# Designing a minibinder against TusB

The target was TusB from Moorella, a small protein whose family is known for relaying sulfur during tRNA modification. The site lay where two helices, a strand, several loops and the end of the chain came together, presenting both nonpolar and charged side chains.

Target sequence: MLVLLTRSPFQRQDYRRNLQLAMTQPGSEVILIQDAVLALHKAPADYQEMVDQARVQGINFYALAADLEARGLDTKATYPGTRVIDYGEMVDLAVKHGKVL

Starting binder, 87 residues: MRRKLEELIDAFEGGTSDERLDELPESEEVAEVRRALRETLRSGRRSVRRGPPREMERAIRDFVRQVAEVQDSITELEIRAAERRHQ

Structure prediction before any mutation:
């Protein structure tokens, strides 16, 4: 299952439900888009703990470069545990999973 | 880019949005979000068919934004439904 997170974890806590669902589905992956990419700059401790739990379970995290750039975040910086991708790579992930949450 | 947009639309159409909406109590708000989902898919497929090649990257960005709006709306309805059960 491919999970899209769209909102900053300071704005909404729907990441809790979405990450919990991802952790019940082996091979799930998560893409941060839109305001969710702001979590790579600053995030609540509870969000970071849940992300760390998901990574221990083998869930990969990605962030859309265009959304980072639009928000003034460096697309070439290293974001631990999260890979910066372009739209083409996002499409490849969507095709790989065939199901988007 | 045209093929990529088409593949993305197919992956979203095959996703969980319809199932999530089907699990919610019937309401005008659910019906409105279902219509928004259908229009998002229709708009994306129009861009695949008729969009100029130079605008395909913009069409992908627009589709992703519309998807995010649909998913946000579904999430809001799910939160409200869960709060009603708590009462």
């Amino acid at each position: 299952m491919l999970v899209l997170l769209t909102r900053s974890p300071f704005q909404r806590q729907d990441y809790r439900r979405n990450l919990q669902l991802a952790m019940t589905q082996p091979g799930s992956e998560v893409i941060l888009i839109q305001d969710a990419v702001l979590a790579l700059h600053k995030a609540p401790a509870d969000y970071q703990e849940m992300v760390d739990q998901a990574r221990v379970q083998g869930i990969n995290f990605y962030a859309l470069a265009a959304d980072l750039e639009a928000r003034g975040l460096d697309t070439k910086a290293t974001y631990p545990g999260t890979r910066v991708i372009d739209y083409g790579e996002m499409v490849d992930l969507a095709v790989k999973h065939g199901k988007v949450l | 880019m045209r093929r990529k947009l088409e593949e993305l639309i197919d992956a979203f159409e095959g996703g969980t949005s319809d199932e999530r909406l089907d699990e919610l109590p019937e309401s005008e708000e659910v019906a409105e979000v279902r219509r928004a989902l259908r229009e998002t898919l229709r708009s994306g497929r129009r861009s695949v068919r008729r969009g100029p090649p130079r605008e395909m990257e913009r069409a992908i960005r627009d589709f992703v934004r519309q998807v995010a709006e649909v998913q946000d709306s579904i999430t809001e309805l799910e939160i409200r439904a869960a709060e009603r059960r708590h009462q």

The starting binder faced the target with helices 1, 2 and 4 and served as the first lead. Each variant was made from, and compared with, the current lead, the best design up to that point. All structures and binding outcomes were computed predictions, not laboratory measurements.

## 1. K4Y and Q71P

With K4Y and Q71P, predicted binding was far weaker. In helix 1, K4 had packed against target V91 and formed a salt bridge with target D92, which tyrosine cannot do. In helix 4, Q71 had only grazed target L101, but proline tends to break helices. The variant could not be placed reliably on the target, and either change may have been responsible.

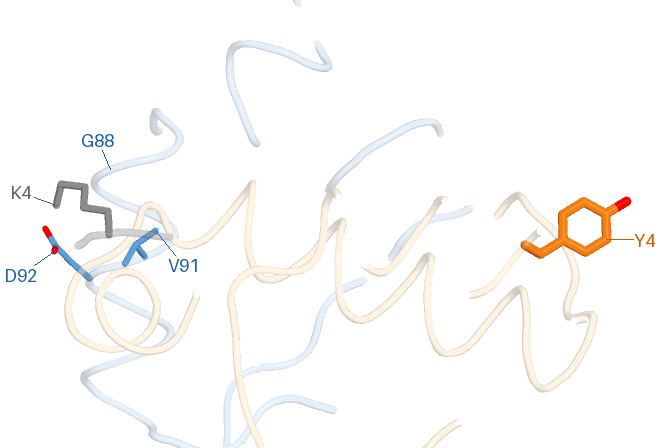
K4Y near target G88, V91 and D92, overlaid on the earlier pose, with the old side chain gray, the new one orange and target residues blue. Dashes in these pictures mark polar contacts in a single prediction; the description keeps to bonds found in a majority of the models.

## 2. E7K and A11I

The variant carrying E7K and A11I scored above the current lead. Both positions lay in helix 1. Position 7 rested on target V95 before and after. A11 had hardly reached the target, whereas I11 packed against its A94, V95 and V100. The larger nonpolar side chain probably filled this hydrophobic patch better, although it was not tested alone. Both changes were kept.

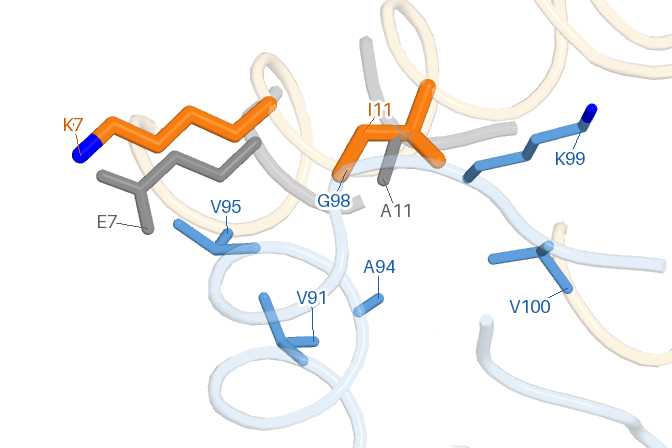
A11I and E7K beside target A94, V95 and V100.

## 3. K4S and V64N

Predicted affinity was much lower with K4S and V64N. Serine still touched target V91 but lost the salt bridge to target D92. In helix 4, V64 had packed against target Y87 and M90, which the polar asparagine only brushed. Binder F12 also left target L4 and V100. Both electrostatics and packing appeared to suffer, and the lead was retained.

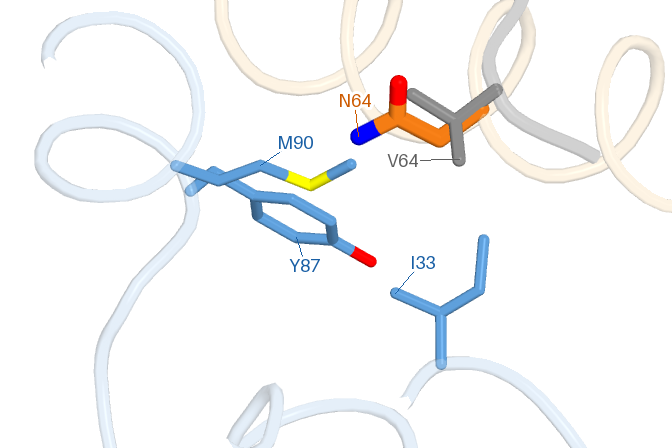
V64N beside target I33, Y87 and M90.

## 4. Q71K

Q71K was predicted to bind better. The glutamine had made no consistent contact in the current lead, while lysine hydrogen-bonded to the backbone of target L101. Its long, flexible side chain probably let its amino group reach an oxygen at the target's chain end. The gain came despite the loss of a salt bridge between binder E76 and target R12, and K71 was carried forward.

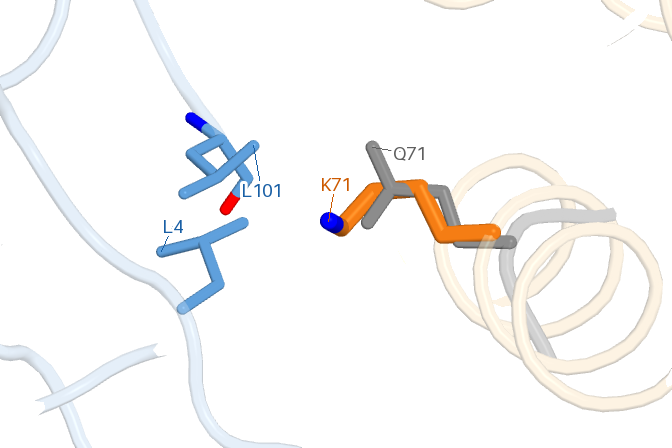
Q71K near target L4 and L101.

## 5. D72T and E76Q

Combining D72T and E76Q in helix 4 gave weaker predicted binding. D72 had formed salt bridges with target R7 and R12. Threonine preserved a hydrogen bond to target T6 and packing on R7, but neither bridge. Q76 lost the glutamate's faint contact with target R12. Removing negative charge beside these arginines was the likely cost, and neither change was kept.

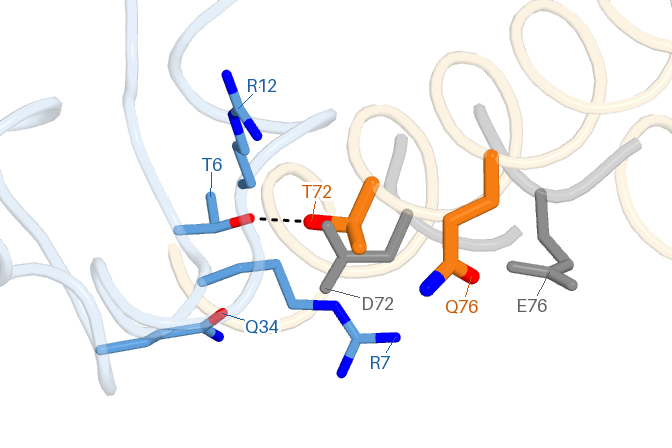
D72T and E76Q near target T6, R7, R12 and Q34.

## 6. R61A and A68K

R61A with A68K scored far below the current lead. Position 61 still packed on target Y87. A68 had sat lightly against target T6, I33 and Q34, and the lysine reached further, hydrogen-bonding to the backbone of target L4. However, binder V64 lost target Y87 and M90, and binder F12 lost target V100. The bulky lysine may have pried the surfaces apart. The pair was discarded.

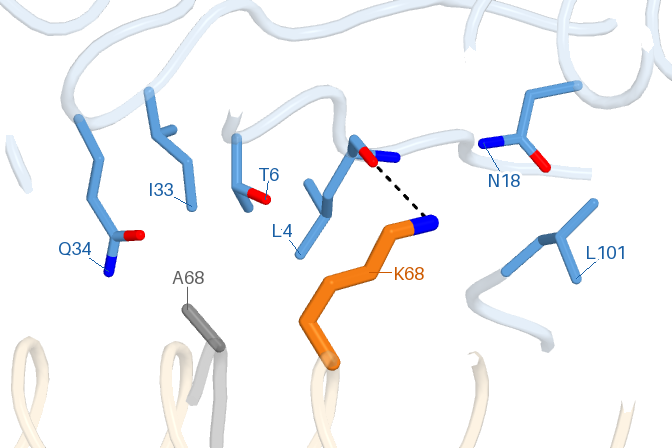
A68K among target L4, T6, I33 and Q34.

## 7. D18A

D18A left predicted binding essentially unchanged. Neither side chain at this helix 2 position made lasting contact with the target, so the charge evidently mattered little to the interface. The lead kept D18.

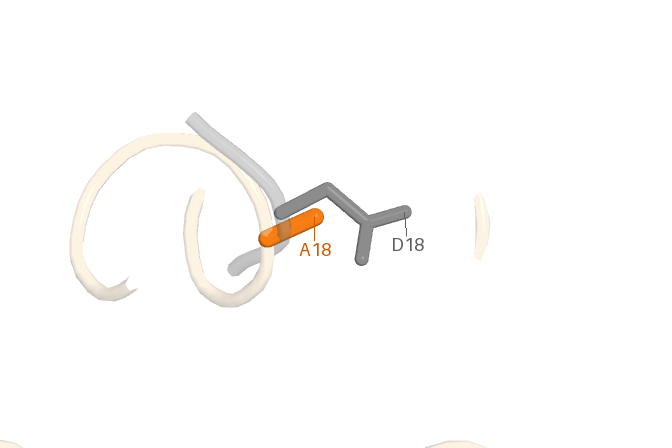
D18A, with no target residue close enough to draw.

## 8. I11Q

For I11Q, predicted affinity was far lower. Of target A94, V95 and V100, glutamine held only V95, and the neighboring binder F12 also slipped off V100. This single change showed the importance of position 11: a polar amide was apparently a poor match for the hydrophobic patch. I11 stayed.

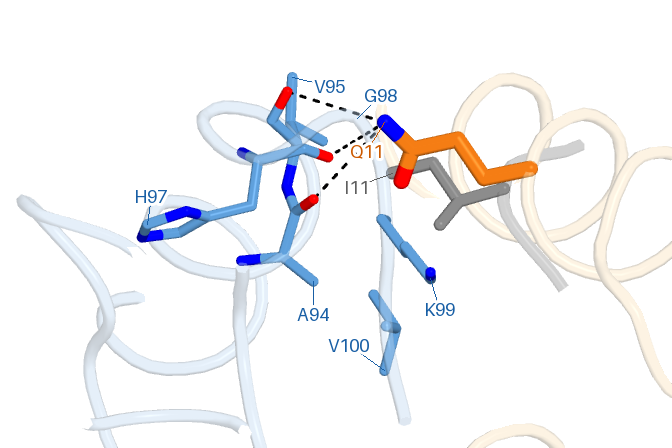
I11Q beside target A94, V95 and V100.

## 9. L8A and F12D

The variant with L8A and F12D was predicted to bind far worse, and no dependable complex emerged. In helix 1, L8 had lain at the edge of target V91 and A94, and F12 had packed on target V100. Shrinking one and charging the other probably spoiled the helix's nonpolar face, and may also have disturbed the binder's fold. Both changes were dropped.

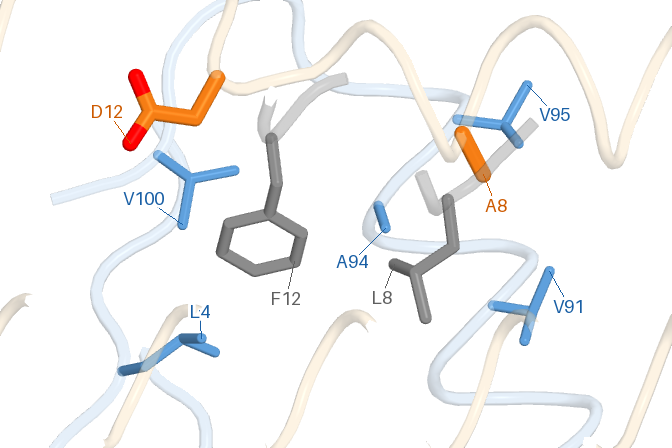
F12D and L8A near target L4, V91, A94 and V100.

## 10. T16E and S17Y

With T16E and S17Y in helix 2, predicted binding was stronger. T16 had only skimmed target L101, and S17 had no regular partner. Now E16 formed a salt bridge with target K99, and the Y17 ring packed on target L101. Binder K71 lost its bond to the L101 backbone but settled against target T6. Either new side chain could have helped, and this variant became the current lead.

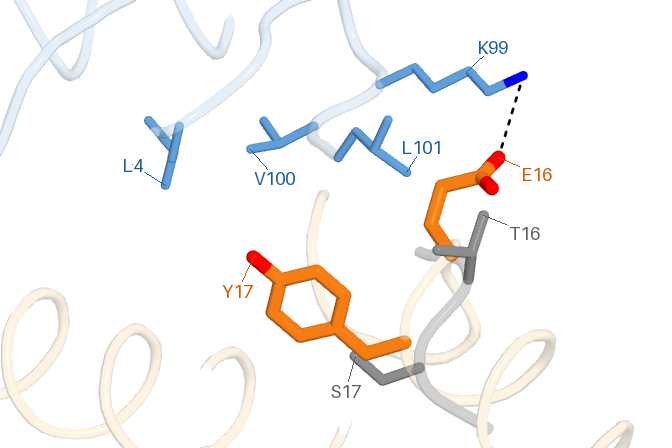
T16E and S17Y near target K99, V100 and L101.

## 11. V64L and K71V

Together, V64L and K71V made predicted affinity much lower. Leucine packed on target Y87 and M90, as valine had. K71 had been packing on target L4 and T6 and hydrogen-bonding to the L4 backbone, whereas the short, nonpolar V71 made no persistent contact. This pointed toward position 71, though a poor fit of leucine could not be excluded. The lead stood.

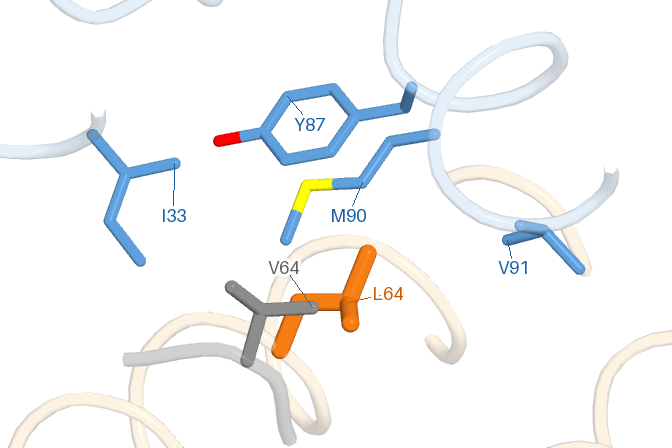
V64L beside target I33, Y87, M90 and V91.

## 12. K7Q and G51A

The variant containing K7Q and G51A scored above the current lead. Q7 packed on target V95 just as lysine had, and position 51, in a loop, remained away from the target. Elsewhere, binder K4, E57 and R65 gained packing on target G88, Y87 and Q34, respectively, while binder D72 lost its salt bridge to target R12. The contacts at the changed positions did not explain the gain. Both changes were adopted.

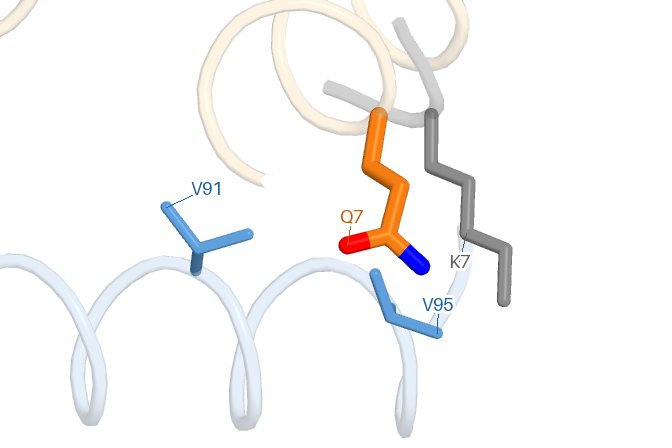
K7Q beside target V91 and V95.

## 13. F12H and Y17I

Predicted binding was far weaker for F12H with Y17I. Histidine still met target V100, but isoleucine did not reach target L101 as tyrosine had. Binder L8 also lost target V91, and binder V64 lost target Y87 and M90. A more polar ring at 12, a shorter side chain at 17, or both may have loosened the wider interface. F12 and Y17 were retained.

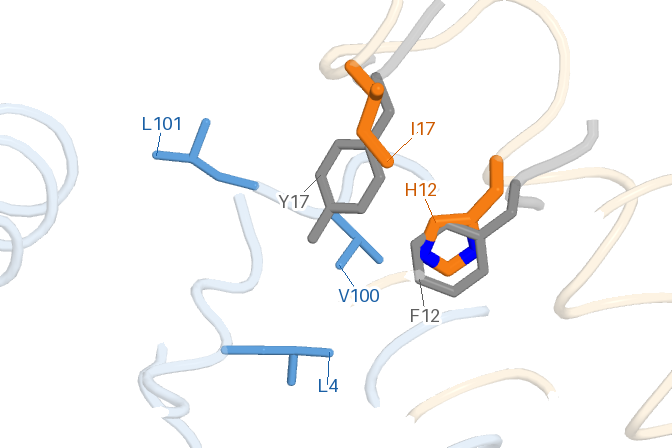
F12H and Y17I near target L4, V100 and L101.

## 14. L8E and K71L

L8E and K71L gave a variant that scored far below the current lead and had no trustworthy docked structure. L8 had packed on target V91, a poor partner for a charged glutamate. K71 had hydrogen-bonded to target N18 and the backbones of target L4 and L101, which a leucine side chain cannot do. Either loss was a plausible cause, and the lead was unchanged.

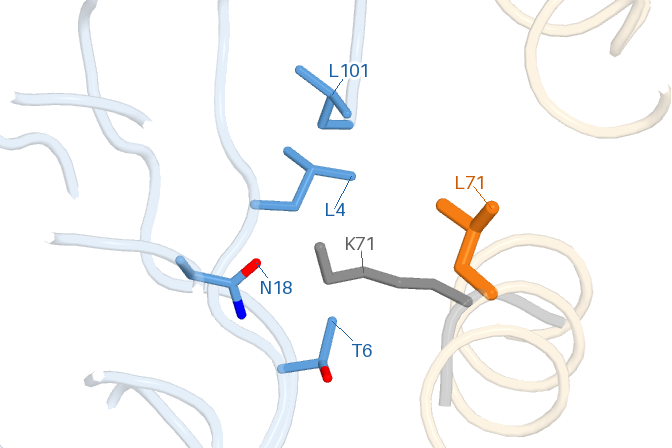
K71L near target L4, T6, N18 and L101, overlaid on the earlier pose.

## 15. R61A

R61A on its own was predicted to bind about as well as the current lead. Alanine still packed on target Y87, so the arginine's length and charge seemed dispensable. This suggested that A68K had caused the drop in variant 6, although the lead had changed since then. R61 remained.

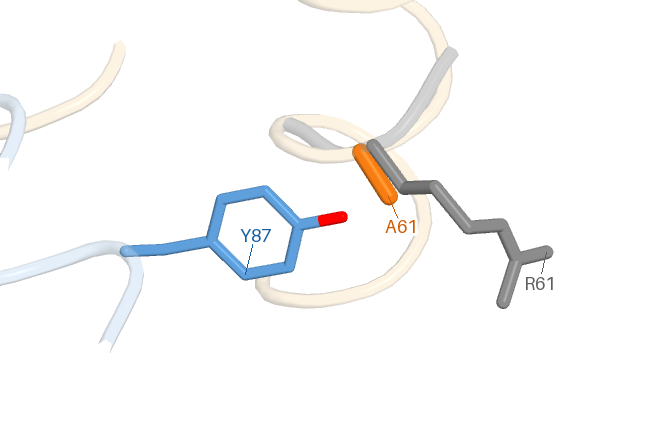
R61A beside target Y87.

## 16. K4L and Y17F

When K4L was paired with Y17F, predicted affinity was far lower. The binder adopted a different pose. Position 4 left target G88, V91 and its salt-bridge partner D92, and the leucine lay instead on target A94, G98, K99 and V100. F17 had no contact with target L101. The lysine's charge may have helped position helix 1, but the missing tyrosine hydroxyl could also have mattered. Neither change was kept.

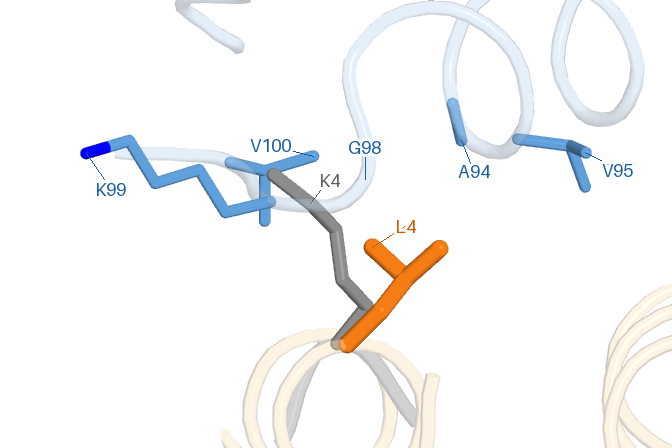
K4L near target A94, V95, G98, K99 and V100, with the old and new binders superposed.

## 17. M1T and D72Q

The M1T and D72Q variant was predicted to bind much worse. At the binder's N-terminus, threonine lost methionine's marginal contact with target G88. Q72 hydrogen-bonded to target T6 and Q34 and removed a like-charge pairing with target D14, but gave up the salt bridge to target R7. That bridge was probably worth more than these gains, though M1T may have contributed. The lead was retained.

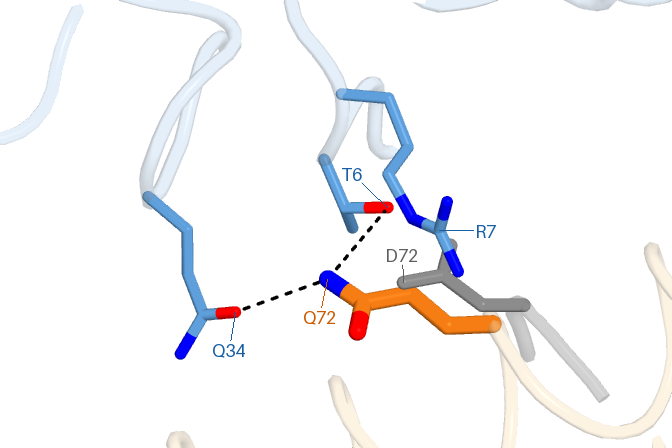
D72Q beside target T6, R7 and Q34.

## 18. K71G and D72L

With K71G and D72L, predicted binding was weaker. Glycine lost all the lysine's contacts. L72 packed on target R7 and D14 but could form neither the salt bridge to R7 nor the hydrogen bond to target T6. Binder E69 and E76 formed new salt bridges with target R7 and R12, respectively, perhaps explaining why the drop was smaller than in variants 11, 14 and 17. The pair was not adopted.

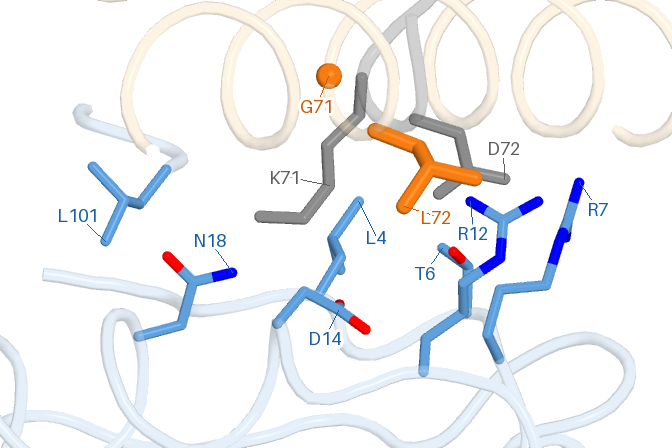
D72L and K71G near target L4, T6, R7, D14 and L101.

## The best design

Variant 12 was the best overall. It differed from the starting binder by E7Q, A11I, T16E, S17Y, G51A and Q71K. Its predicted binding was far stronger than that of the start, and its interface was modelled with confidence.

Final sequence: MRRKLEQLIDIFEGGEYDERLDELPESEEVAEVRRALRETLRSGRRSVRRAPPREMERAIRDFVRQVAEVKDSITELEIRAAERRHQ

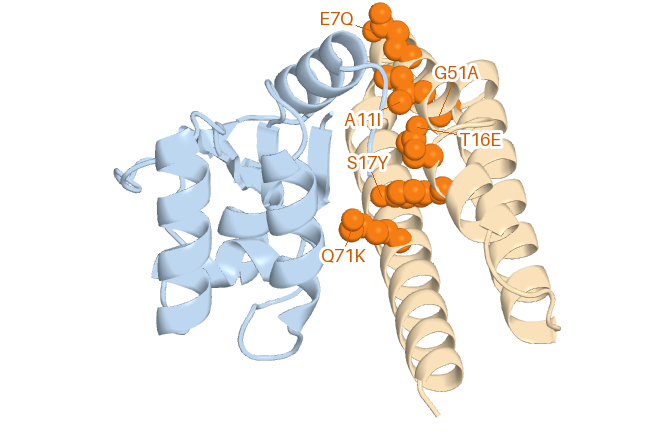
The final complex, with the target pale blue, the binder pale orange and side chains that differ from the start as orange spheres.

## What TusB wants from a binder

The predictions favored a hydrophobic center flanked by matched charges. On helix 1, binder I11 covered target A94, V95 and V100, with L8 on target V91 and F12 on target V100. On helix 4, binder V64 rested against target Y87 and M90, and on helix 2, binder Y17 covered target L101.

Among polar positions, they favored lysine at 71 to reach the target's L4 and L101 backbones, aspartate at 72 facing target R7, lysine at 4 facing target D92, and glutamate at 16 near target K99. Binder positions 18 and 61 tolerated alanine.

The predictions argued against polar side chains at 8, 11, 12 and 64, a bulky residue at 68, and loss of charge at 4, 71 or 72. Single changes directly supported I11 and K71, while the other preferences were inferred from paired changes and remained less certain.